The target was a DUF190 domain-containing protein from Streptomyces.

Target sequence: MSFHTREAVRLTVMLDDTDTWHHKPMCSEIVHRAHRAGLAGASIFHGMEGFGGRQVVHTTRLLSMADDLPVAVVVVDTEEHVEAFLPRLEELGIEGLITVEPVRVVCFGDERAPER

Starting minibinder sequence: SKKIHLDIVIEKPKELDEKEKEKLKQKVLEIAKKYNLEIEGLGFQGGNQLQIPFVPNESDLDKIIEIFAKELS

Predicted complex (target, then binder):
């Protein structure tokens, strides 16, 4: 299967699964705001039990240290897009930890040739 | 041995329904188990991109790429 690599930034928002915005899950609102801002997308991690011999709630070491934060919203995009999105997150009054870190992306598509 | 933040992405040409998403997630879980990969998570970004974050040793990056390239063929 063909693949390409790129440098990107991972935005991680650590939340309690009881956090809400106007009576709806906060994680859902973050995903909707990311979509409206034109980001590549967002993922919600609730943790996955007992696969690969590990707990899955480890998008970063910070998540594994959190006492009451069972949910992470993760966005992977360019530094420019993530930096432009941060004000939209600040508007939500998120109390959990927000991190931005460099990541290596390896993307596998359905096409046999490189995507470029 | 320096760790890197790696995001493996499996991108499909069209949005997947919930059954298709679950099937792809299970395939990735099988790959992770088969090769003893310690993935940090597994989640869809939008309807067509499955993201697989983890923090491997940098020296293992090429091997991990080969594993996914082979298993996804």

All structures and binding effects were predicted by computation, and none was measured experimentally.

## Mutant 1

L42Y+Q45Y+Q51V greatly reduced predicted binding relative to the starting design. Originally, binder strand 2 grazed target F45 through L42 and met target A40, G41 and A42 through Q45, while Q51 on strand 3 hydrogen-bonded to target S43. The tyrosines may have crowded this surface, but no reliable complex was obtained.

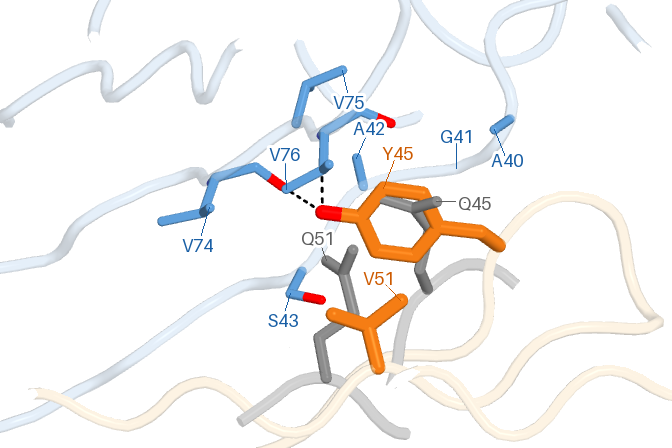
Q45Y+Q51V near target A40, A42 and S43, with old side chains gray, new ones orange and target residues blue. In every panel, a dashed line is a polar contact in that particular model; the text goes by what most predictions agree on, which may be fewer bonds.

## Mutant 2

H5N+D7A+P53L improved predicted binding and became the running best. In the binder's first loop, N5 added a hydrogen bond to the backbone of target P102. A7 on strand 1 kept its backbone bonds to target R104 and V106, and L53 on strand 3 reached target F45 and V74, where proline had made little contact. Shedding a charge and adding nonpolar packing plausibly outweighed binder Q51's lost bond to target S43.

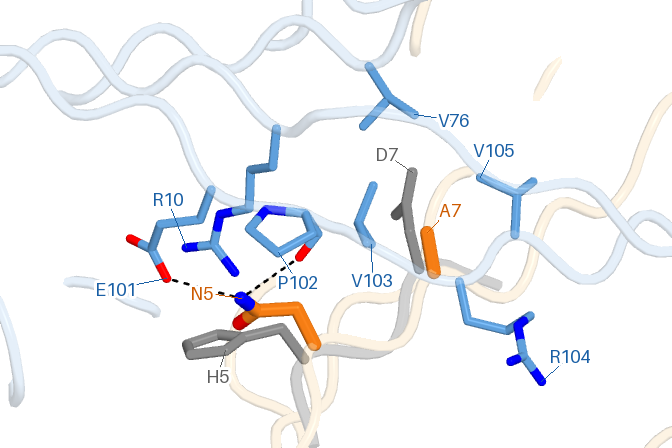
H5N+D7A beside target E101, P102, R104 and V105.

## Mutant 3

For V55A+I65A+S73T, the predicted effect was strongly negative. The binder could not be placed with confidence. Its I65, on helix 2, had rested against target F3 and V106, so alanine may have left a hydrophobic gap, although the two loop mutations could also have contributed.

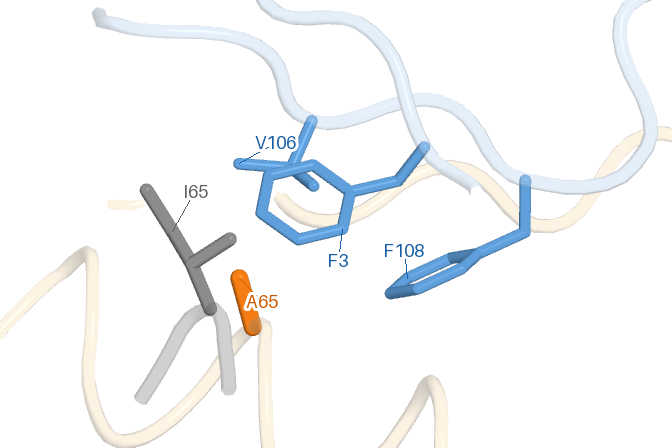
I65A near target F3, V106 and F108.

## Mutant 4

A7M+K33Q+L61E was expected to reduce affinity sharply. Binder M7 reached target V76 and V105, and E61 on helix 2 replaced packing against target R104 with a salt bridge. However, binder strand 2 lost contacts with target A42, S43 and V76, perhaps displaced by the methionine. Position 33, on binder helix 1, stayed outside the interface.

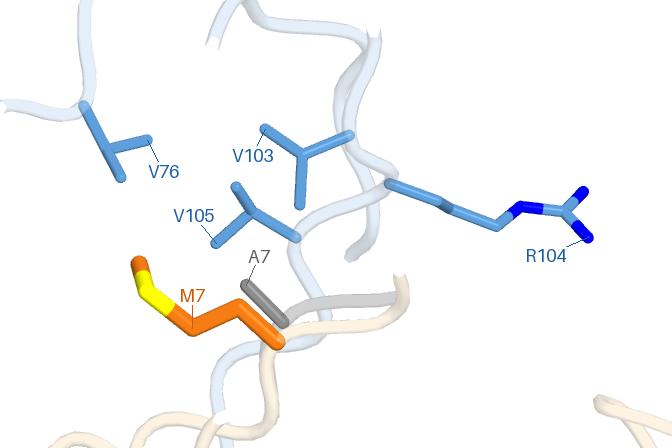
A7M beside target V76 and V105.

## Mutant 5

Predicted binding fell steeply with K33R+Q51D+L61N. Binder D51 retained little of glutamine's packing against target V76, N61 let go of target R104, and strand 1 lost side-chain contacts with target R104 and V106. Short polar residues probably covered these surfaces poorly. Binder R33 made no lasting contact.

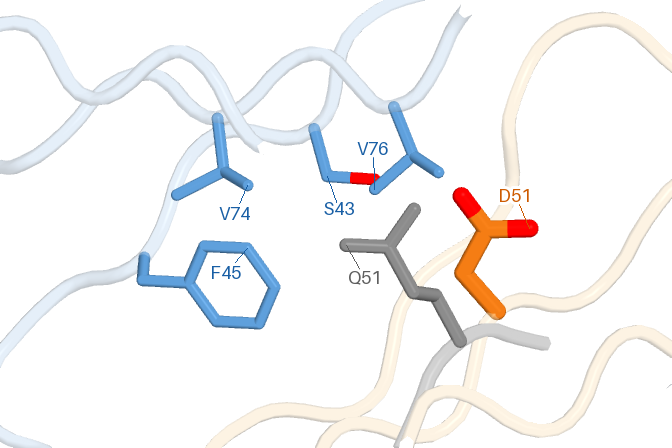
Q51D near target S43 and V76.

## Mutant 6

A7V+I8L+L42E had a large negative predicted effect. Binder A7 had paired with the target backbone, I8 had lain against target V106 and F108, and L42 had skimmed target F45. Without a dependable model, the contacts could not explain the loss.

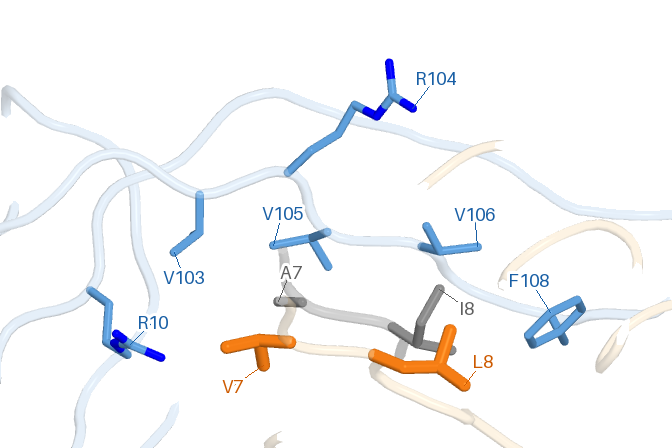
A7V+I8L along target R104, V106 and F108.

## Mutant 7

With N5Q+E40Y+I65P, predicted binding was greatly reduced. No credible complex emerged. The mutations put at risk binder N5's hydrogen bonds to target E101 and P102, and a salt bridge from E40 on binder strand 2 to target R61. Proline may also have disrupted helix 2.

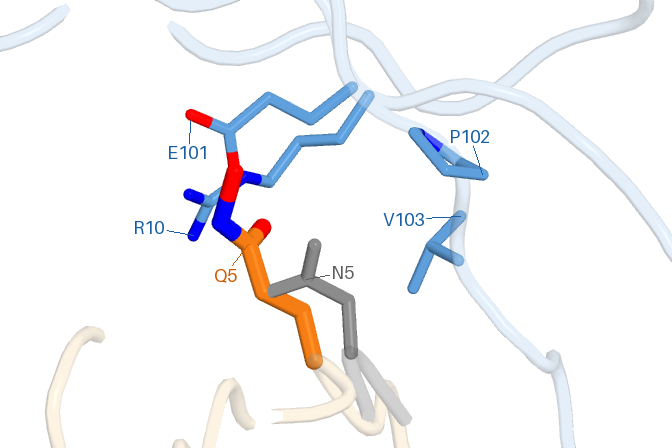
N5Q near target E101, P102 and V103.

## Mutant 8

G41A+L53M+L61F was expected to weaken affinity substantially. A41 on binder strand 2 gained packing against target F45, while binder M53 left that ring for target R10 and kept target V74. Binder F61 only brushed target R104. The two leucines may have fitted their sites better.

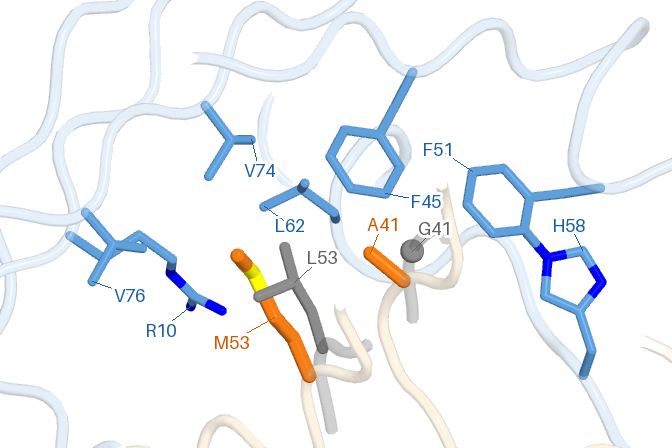
L53M+G41A around target R10, F45 and V74.

## Mutant 9

E38K+E40Q+Q51L left predicted binding essentially unchanged and was not kept. Binder Q40 traded the salt bridge with target R61 for a hydrogen bond to target R10. Binder L51 contacted target V76 as glutamine had, and the loop residue at binder position 38 remained unengaged.

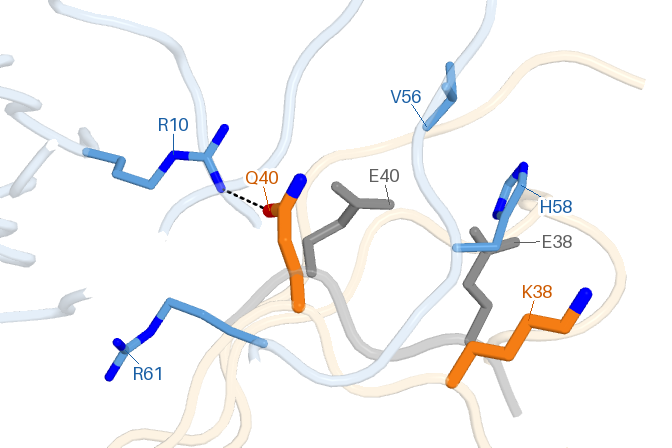
E40Q+E38K with target R10 and R61.

## Mutant 10

The predicted effect of E11N+Q45A+Q51L was positive, and all three were carried forward. N11 on binder strand 1 added a hydrogen bond to the backbone of target F108 and settled against target G109, D110 and E111. Removing a negative charge plausibly eased the approach to this acidic loop. Binder A45 still met target G41 and A42, and binder L51 still covered target V76.

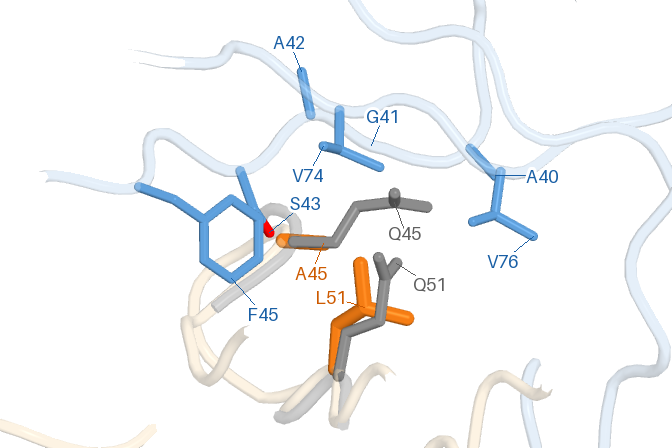
Q45A+Q51L beside target G41, A42 and V76.

## Mutant 11

N11D+L51A+F68I reduced predicted binding. Binder D11 lost the extra bond to target F108 and the packing along target G109 to E111, consistent with charge repulsion. Binder A51 no longer reached target V76. I68 on helix 2 still touched target F108, but the helix lost contacts with target M1.

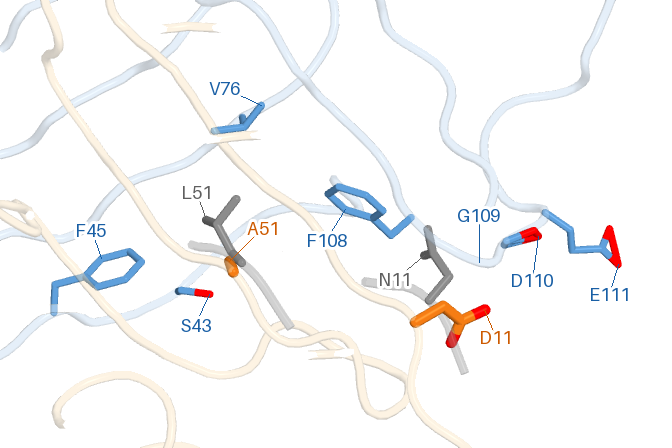
N11D+L51A with target V76, F108, D110 and E111.

## Mutant 12

G43A+Q49K+A69S was expected to enhance affinity and became the running best. On binder strand 2, A43 placed a methyl group against target F45. K49 on strand 3 and S69 on helix 2 added hydrogen bonds to the target backbone at A40 and M1, respectively. Any of these could have offset binder L53's lost contact with target V74.

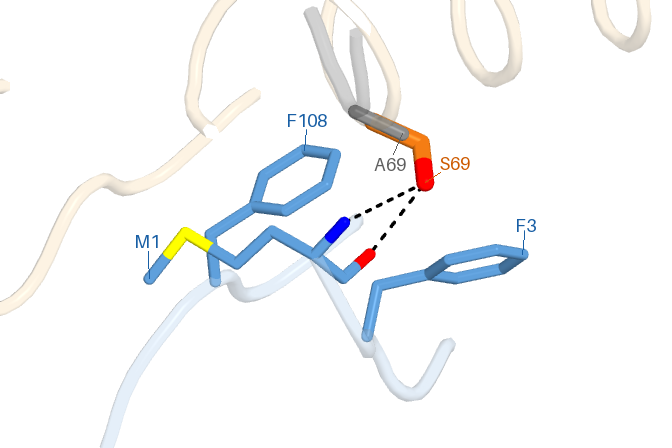
A69S near target M1, F3 and F108.

## Mutant 13

Predicted binding declined with V9I+F44P+G46S. I9 on binder strand 1 added contact with target V105, but binder N11 slipped from target D110 and E111, and binder A45 from target G41. Binder P44 kept the backbone bond to target S43, and binder S46 made only glancing contacts. These two mutations may have strained strand 2.

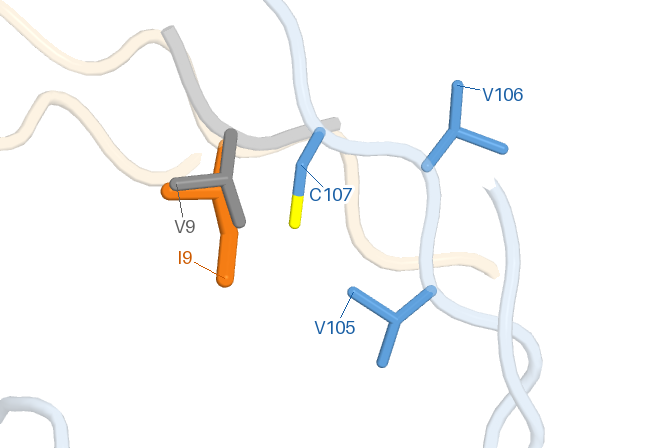
V9I beside target V105, V106 and C107.

## Mutant 14

N11D+L42D+L51F had a negative predicted effect. Binder D11 sat close to the like-charged target E111, again suggesting repulsion. Binder F51 spread across target A40, G41 and V76, while strand 2, now carrying D42, lost its A43 packing against target F45 and a backbone bond to target S43.

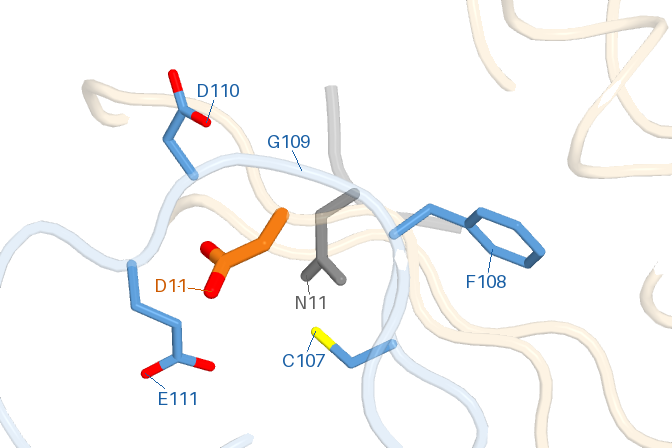
N11D near target F108, D110 and E111.

## Mutant 15

V9I+K23E+G47K made no appreciable difference to predicted binding, so the running best stood. Binder I9 again added target V105 to its contact with target C107. Neither E23 on binder helix 1 nor K47 in a binder loop engaged the target steadily.

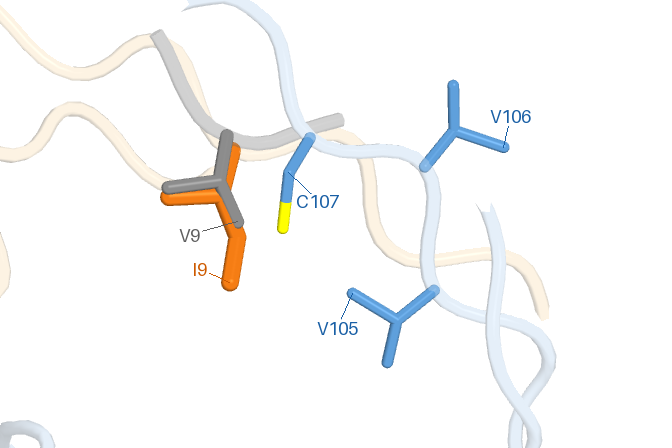
V9I with target V105 and C107.

## Mutant 16

After V9I+K12A+E15D, predicted binding was about the same, and the mutations were dropped. In the binder loop after strand 1, D15 formed a salt bridge with target R112 while A12 stayed free. Neither that bridge nor binder I9's contact with target V105 brought an evident net gain.

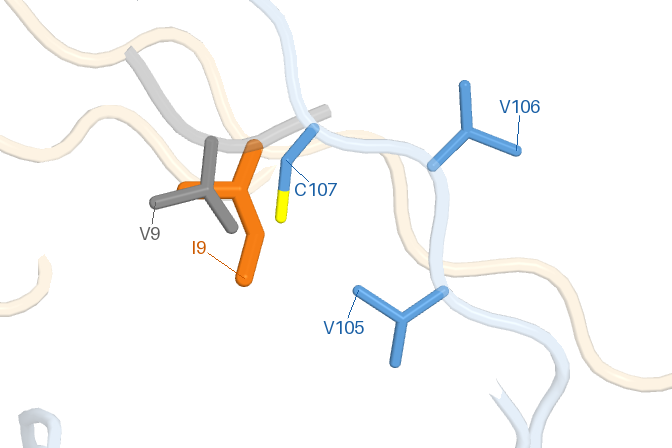
V9I alongside target V105 to C107.

## Final design

Mutant 12 was the overall best, carrying H5N+D7A+E11N+G43A+Q45A+Q49K+Q51L+P53L+A69S. Its interface was confidently modelled, and its predicted binding was greatly improved over the start.

Final sequence: SKKINLAIVINKPKELDEKEKEKLKQKVLEIAKKYNLEIEGLAFAGGNKLLILFVPNESDLDKIIEIFSKELS

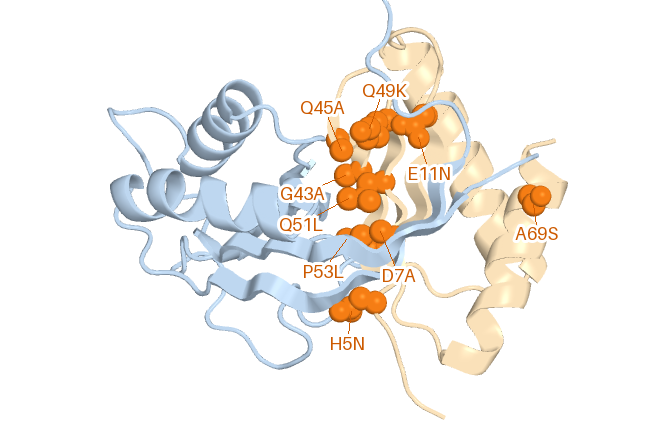
The final complex, with the target pale blue, the binder pale orange and side chains that differ from the start as orange spheres.

## What the target wants

The predictions favored a binder that paired its backbone, at positions 5, 7, 9 and 11, with target R104, V106 and F108. Along that stretch they favored asparagine at 5 and 11 for hydrogen bonding and a small alanine at 7, and accepted valine or isoleucine at 9.

On the binder's other strands, they favored alanines at 43 and 45 and leucines at 51 and 53, covering target G41, F45 and V76, with lysine at 49 reaching the target backbone. On helix 2, nonpolar L61, I65, F68 and L72 lay against target M1, F3, R104, V106 and F108, supported by a hydrogen bond from binder S69.

Predicted binding was poorer in binders with an acidic residue at 11, larger residues at 7, alanine or aspartate at 51, proline at 44, or replacements for L61 or I65. Because mutations were always made in groups, these single-position preferences remained inferences.